# Replacements in a minibinder against a Culicidae SOCS box domain-containing protein

The target was a SOCS box domain-containing protein from Culicidae.

Target sequence: MVVQKMLLFYGADPNIRVVGDVATNAILRPPLAELLASNEHVTPQELHLLLRYGARVILKTQYRDPDGLLNCLSNLHHESAAFRIILDAAEEFDPCMIRRNQQLTDEQRDLLVERASVPRKLKSQIRAHYRRLFGRNLGEFVPPLFIPSELKSYLLYEHSL

Starting minibinder sequence: DELLDALRALFDSDDPELARVFIEFADAQVALPMAARRLARSRRDGGSEEEIAALERAAAQADRKFGDVLEALRELIERRRRH

Folding the sequences together gives this model.
């Protein structure tokens, strides 16, 4: 947590891919994908921190989109808070990739396809708009807005689930 | 009528007209502080009188647009309450 906060506080882009090259392999992943891939027990707080500072949730493989994290979900149970946070925050989908992905459980796949098939609610559209506009500066620009505090919490991924 | 309470109620709506107006409202809220930052930077960096005047007009326009969008949002909220 402290290291992640320091990176975001000093202006590190939360979408910068981590270079994990140890002589033979450089797998470039965004911090959110690396967090999901490397941890069996990702906490809601860790996810919300990265999301609050502009980490994007793109449900595609990295072959289609370098920021994709579709193949990083294998450690998340479909009823877990972490999986629900990913579903809620997802902004781009590839339904064909989701349906064909063999790493997903049937339950994960069904939920992802359902989420991809439903038009987003107003609050989700506004959150996606602000994330595209502000990126890592989301935490600076949202608090002074003239909107209810519950909406600010939703935009900053601080809302109670 | 508290505008904040009305915005809270509309935030869960799926109505496309509300989405468009709400996005315009949100963008208008940001335009003024961004314009103010540009103006302050130009003054600090010794911008020309013409540049500063243009930035002052842009800030005033952002302020007027915020007022217009806010009023349009209030009217939309009031109209939907009568349904």

All structures and binding outcomes described here were computed predictions rather than measurements.

## Design 1: L18I

Predicted affinity following L18I, in binder helix 2, turned out essentially unchanged. Neither isomer gave a reliable placement on the target, and the starting design remained the current lead.

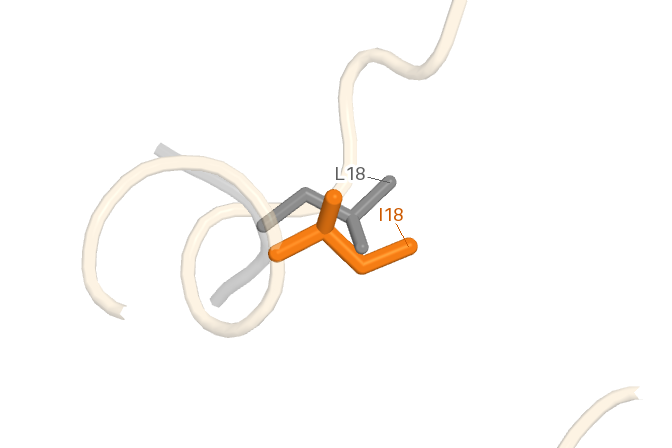
L18I, with no target residue near enough to draw; close-ups show old side chains in gray, new ones in orange and target residues in blue. Throughout, dashed lines are the polar contacts of just the one model drawn; the text goes by what most predictions agree on, which may be fewer bonds.

## Design 2: F11K

The computed effect of F11K on binding was unfavorable. A charge replaced an aromatic ring in helix 1, but without a trustworthy complex, no contact could explain the decline.

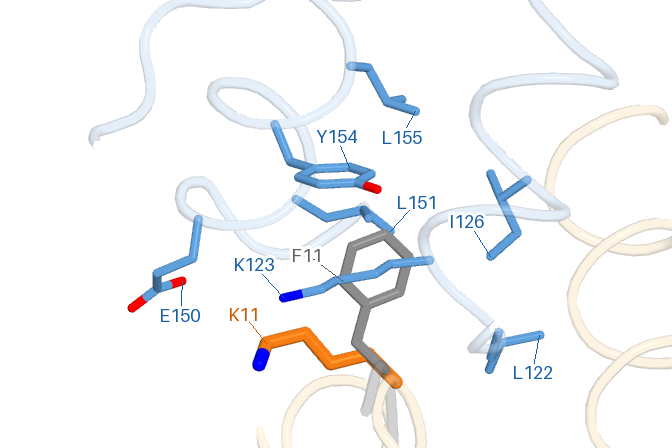
F11K beside target Leu122, Lys123 and Leu151.

## Design 3: L7W/F11K/D12L/Q29I

L7W/F11K/D12L/Q29I counted as a loss for predicted binding. The replacements spanned helix 1, the following loop and helix 2. The binder's placement stayed uncertain, and their effects could not be separated.

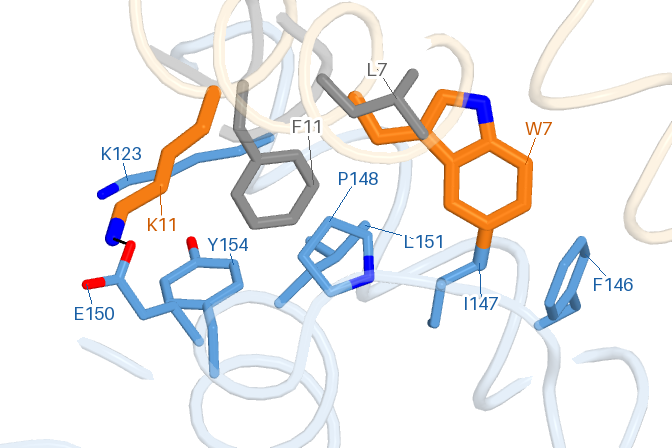
F11K and L7W near target Lys123, Pro148 and Leu151.

## Design 4: L3F/F22M

Modelled binding after L3F/F22M remained comparable. Adding a ring to helix 1 and removing one from helix 2 left the interface undefined, so the starting design was kept.

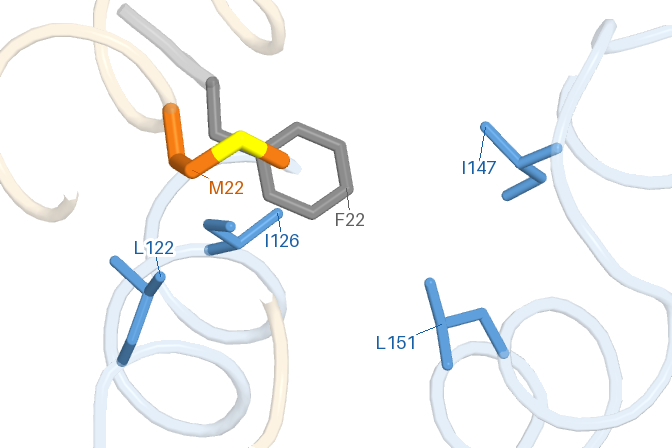
F22M among target Leu122, Ile126, Ile147 and Leu151.

## Design 5: F11L/A19I

With F11L/A19I, predicted affinity improved over the current lead, and a credible complex emerged. In helix 1, Leu11 lay against target Lys123 and Leu151 and shared a backbone hydrogen bond with Lys123. In helix 2, Ile19 met target Leu122 and Gln125.

Leucine may have fitted where a rigid ring could not, and isoleucine offered more nonpolar surface than alanine, but neither was tested alone. Both were carried forward.

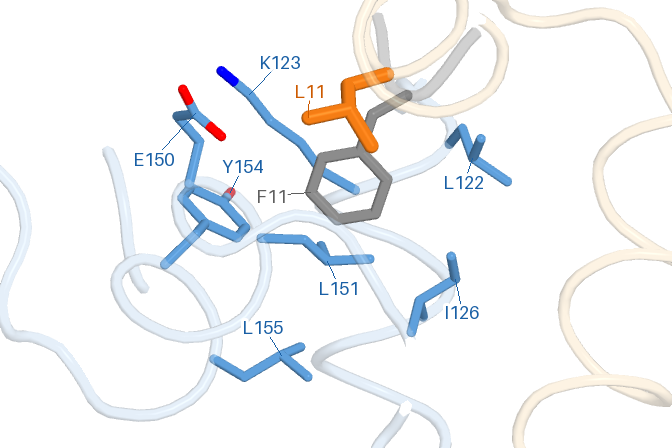
F11L facing target Leu122, Lys123 and Leu151.

## Design 6: D12S/S13N

Predicted affinity following D12S/S13N turned out far lower. In the binder's loop, Asp12 had formed a salt bridge with target Lys123, and Ser13 a backbone hydrogen bond with target Leu122. The altered binder could no longer be placed reliably. Losing the negative charge was a plausible cause, although Asn13 might also have disturbed the loop.

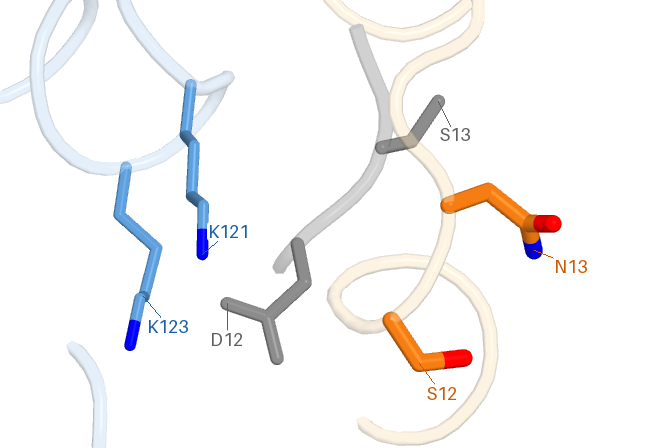
D12S and S13N near target Lys121 and Lys123.

## Design 7: L18M/F25H

The computed effect of L18M/F25H on binding was strongly unfavorable. Along helix 2, Leu18 had rested on target Leu122, while Phe25 had grazed target Phe146 and Ile147. No dependable complex remained. A more flexible methionine and a more polar histidine may have suited these hydrophobic surfaces poorly.

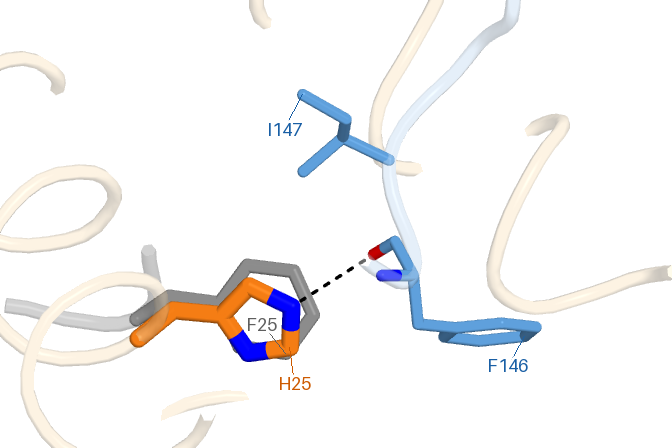
F25H beside target Phe146 and Ile147.

## Design 8: S13E/Q29L

S13E/Q29L amounted to a setback for predicted binding. Glu13 preserved the loop's backbone bond to target Leu122. In helix 2, Gln29 had contacted target Leu145 and Phe146 and hydrogen-bonded to the Phe146 backbone, whereas Leu29, lacking an amide, only brushed that region.

Binder Phe22 also lost target Ile147 and Leu151, although binder Ile23 gained Ile126. The missing hydrogen bond probably contributed, but the pair did not isolate it.

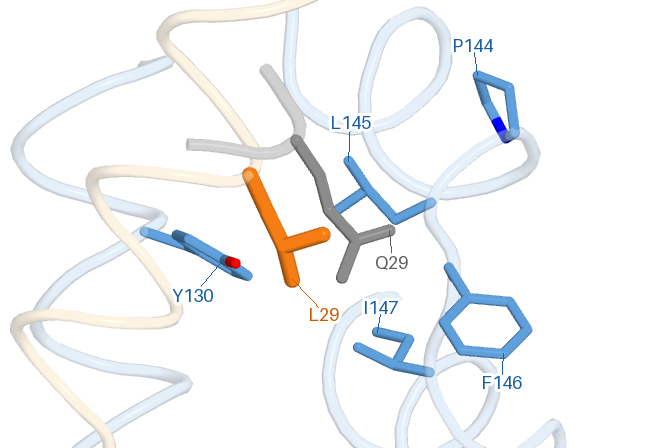
Q29L near target Tyr130, Leu145, Phe146 and Ile147.

## Design 9: R8N/L11D/S13D/F22V

Modelled binding after R8N/L11D/S13D/F22V deteriorated sharply, and the binding mode became uncertain. Previously, binder Arg8 had paired with target Glu150, Leu11 and Ser13 had bonded to the target backbone, and Phe22 had nestled among target Leu122, Ile126, Ile147 and Leu151. Placing a charge at position 11, beside target Leu151, and shrinking position 22 were both plausible liabilities.

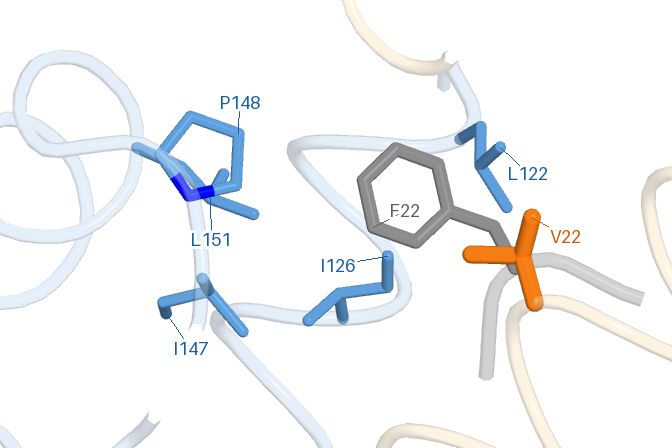
F22V among target Leu122, Ile126, Ile147 and Leu151.

## Design 10: L4N

With L4N, predicted affinity diminished relative to the current lead. In helix 1, Leu4 had covered target Phe146, Ile147 and Pro148, but Asn4 no longer reached Phe146. The hydrogen bond from the binder's Ala26 backbone to target Tyr130 also disappeared. A polar amide was presumably a poorer partner for this nonpolar loop.

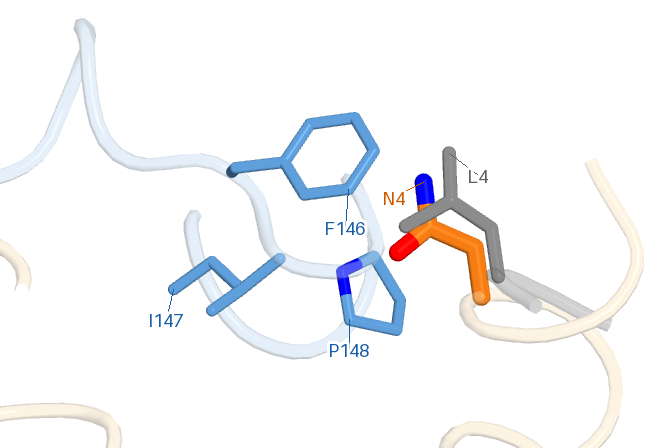
L4N against target Phe146, Ile147 and Pro148.

## Design 11: Q29N

Predicted affinity following Q29N turned out higher. The shorter amide in helix 2 retained the contacts with target Leu145 and Phe146, including the bond to the Phe146 backbone. Elsewhere, binder Asp12 gained a salt bridge to target Lys121 and Ile23 reached target Ile126, while Phe22 lost target Ile147.

The unchanged local contacts did not explain the gain, though the shorter chain may have let the binder settle differently. This design became the current lead.

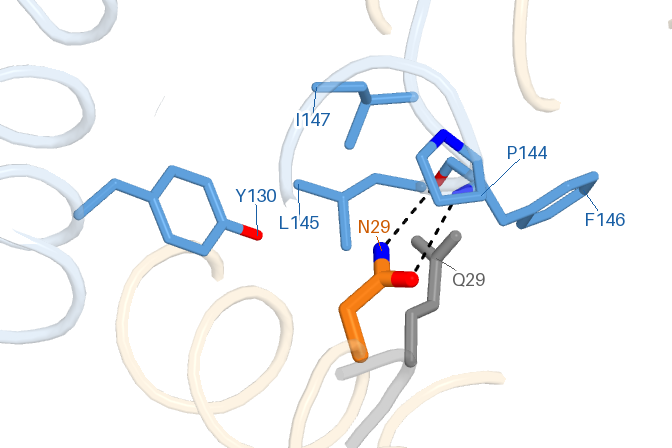
Q29N beside target Tyr130, Leu145 and Phe146.

## Design 12: D1N/I19V/I23Y/A26F

The computed effect of D1N/I19V/I23Y/A26F on binding was strongly unfavorable. Binder positions 1 and 19 kept their partners. In helix 2, Tyr23 added contact with target Gln125 and a hydrogen bond to its backbone, while Phe26 extended beyond target Tyr130 to Ile126, Ile147 and Leu151.

Despite these and other gains, binder Asp12, Leu18 and Phe22 lost target Lys121, Leu122 and Ile126, respectively. The bulky rings may have made their contacts by displacing more useful ones.

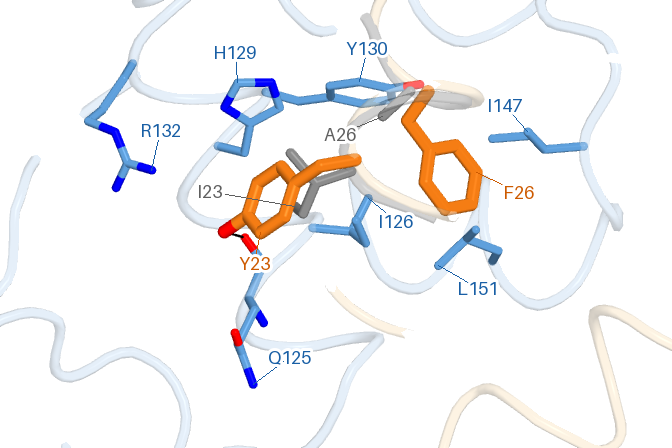
A26F and I23Y near target Gln125, Ile126, His129 and Tyr130.

## Design 13: L4N

L4N, now made alongside Asn29, counted as a heavy loss for predicted binding. Where Leu4 had lain across target Phe146, Ile147 and Pro148, Asn4 only skimmed Pro148. Binder Leu11 gained a backbone bond to target Leu122, but binder Arg8, Asp12 and Ile23 lost Pro148, Lys121 and Ile126, respectively, suggesting that the disturbance spread beyond helix 1.

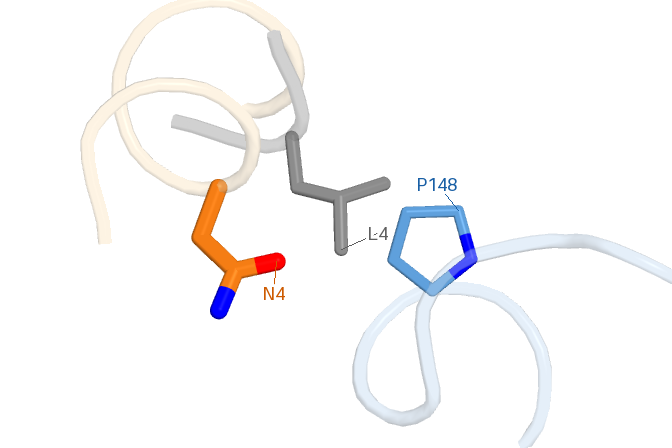
L4N near target Pro148, with the old binder laid onto the new pose.

## Design 14: R8V/D14T

Modelled binding after R8V/D14T improved. In helix 1, Val8 stayed against target Pro148 and Glu150 but gave up arginine's salt bridge to Glu150. In the loop, Thr14 settled onto target Pro119, where Asp14 had made only glancing contact with Pro119 and Arg120.

The salt bridge was evidently dispensable here, and compact, methyl-bearing side chains may have suited the proline rings. The pair entered the current lead together.

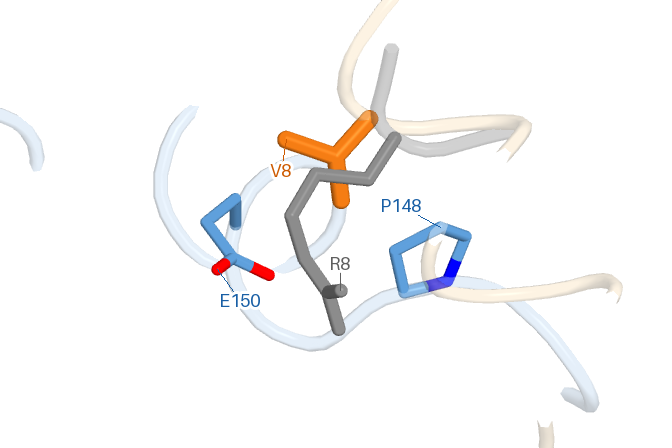
R8V beside target Pro148 and Glu150.

## Design 15: L7F/L10T/L18A/R37Y

With L7F/L10T/L18A/R37Y, predicted affinity fell below that of the current lead. In helix 1, Phe7 reached beyond target Pro148 to Leu122, Ile126, Ile147 and Leu151, and Thr10 engaged Leu122 more closely.

In helix 2, however, Ala18 lost target Leu122 and Phe22 lost target Ile126. Tyr37 kept neither arginine's salt bridge to target Glu140 nor its contact with Phe141. These losses may have outweighed the added aromatic packing.

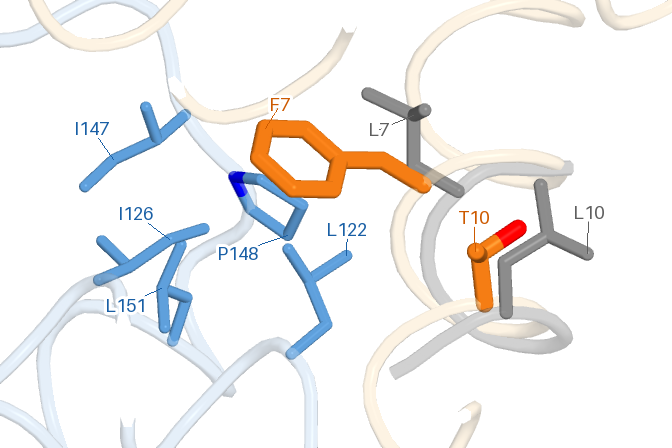
L7F and L10T near target Leu122, Ile126 and Pro148, with the old binder laid onto the new pose.

## Design 16: L4N/I23L/P33V/D63Q

Predicted affinity following L4N/I23L/P33V/D63Q turned out higher. In helix 2, Pro33 had made no lasting contact, whereas Val33 lay against target Pro144, Leu145 and Phe146. Binder Leu32 also gained Phe146, although Phe25 left it and Arg37 left target Phe141. Leu23 kept target Ile126 and His129, Asn4 retained only Pro148, and position 63 in helix 3 still had no steady partner.

Replacing proline may have regularized the helix while adding hydrophobic contact, perhaps offsetting L4N, which had been unfavorable alone. No design isolated this effect, and all four replacements were kept.

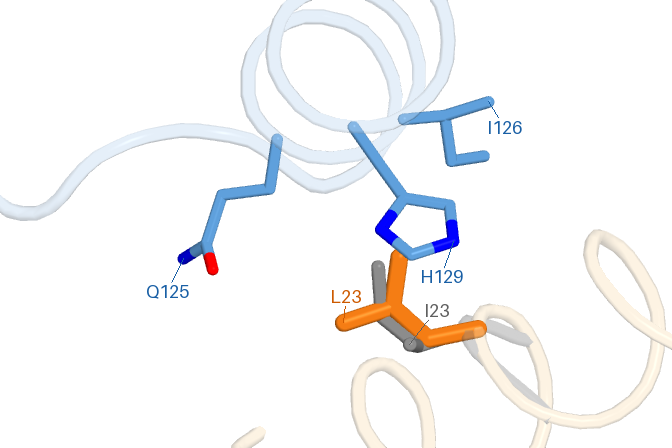
I23L beside target Gln125, Ile126 and His129.

## The combined design: L4N/R8V/F11L/D14T/A19I/I23L/Q29N/P33V/D63Q

Design 16 was the best overall, incorporating the replacements from designs 5, 11 and 14. Its interface was modelled with confidence, and its predicted binding far exceeded that of the start.

Final sequence: DELNDALVALLDSTDPELIRVFLEFADANVALVMAARRLARSRRDGGSEEEIAALERAAAQAQRKFGDVLEALRELIERRRRH

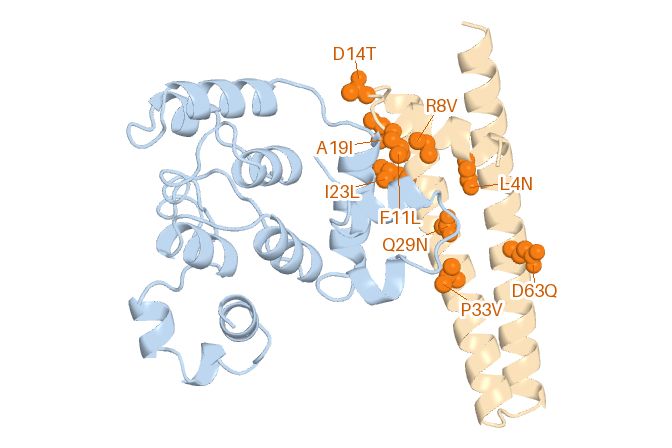
The final complex, with the target in pale blue, the binder in pale orange and side chains that differ from the start as orange spheres.

## What the predictions favored

The predictions favored a hydrophobic binder face against target Leu122, Ile126 and Leu151, with medium-sized aliphatic side chains at positions 11, 18, 19 and 23 around Phe22. A small Ala26 met target Tyr130, and Val30 and Met34 extended the face to target Phe134 and Phe141. Binder Leu7, Val8, Leu32, Val33 and Phe66 covered the target loop between Pro144 and Pro148.

The favored polar contacts bordered this face. Binder Asp12 paired with target Lys121 and Lys123, while the backbone at positions 11 and 13 bonded to the same target segment. A short amide at position 29, bonded to the backbone of target Phe146, was the only improvement traced to a single replacement.

The predictions disfavored lysine at position 11 and, as a lone replacement, asparagine at position 4. Less certainly, because the changes came in groups, they argued against removing the acid at 12 or the amide at 29, shrinking 18 or 22, and placing large rings at 23 and 26, even where those rings added contacts.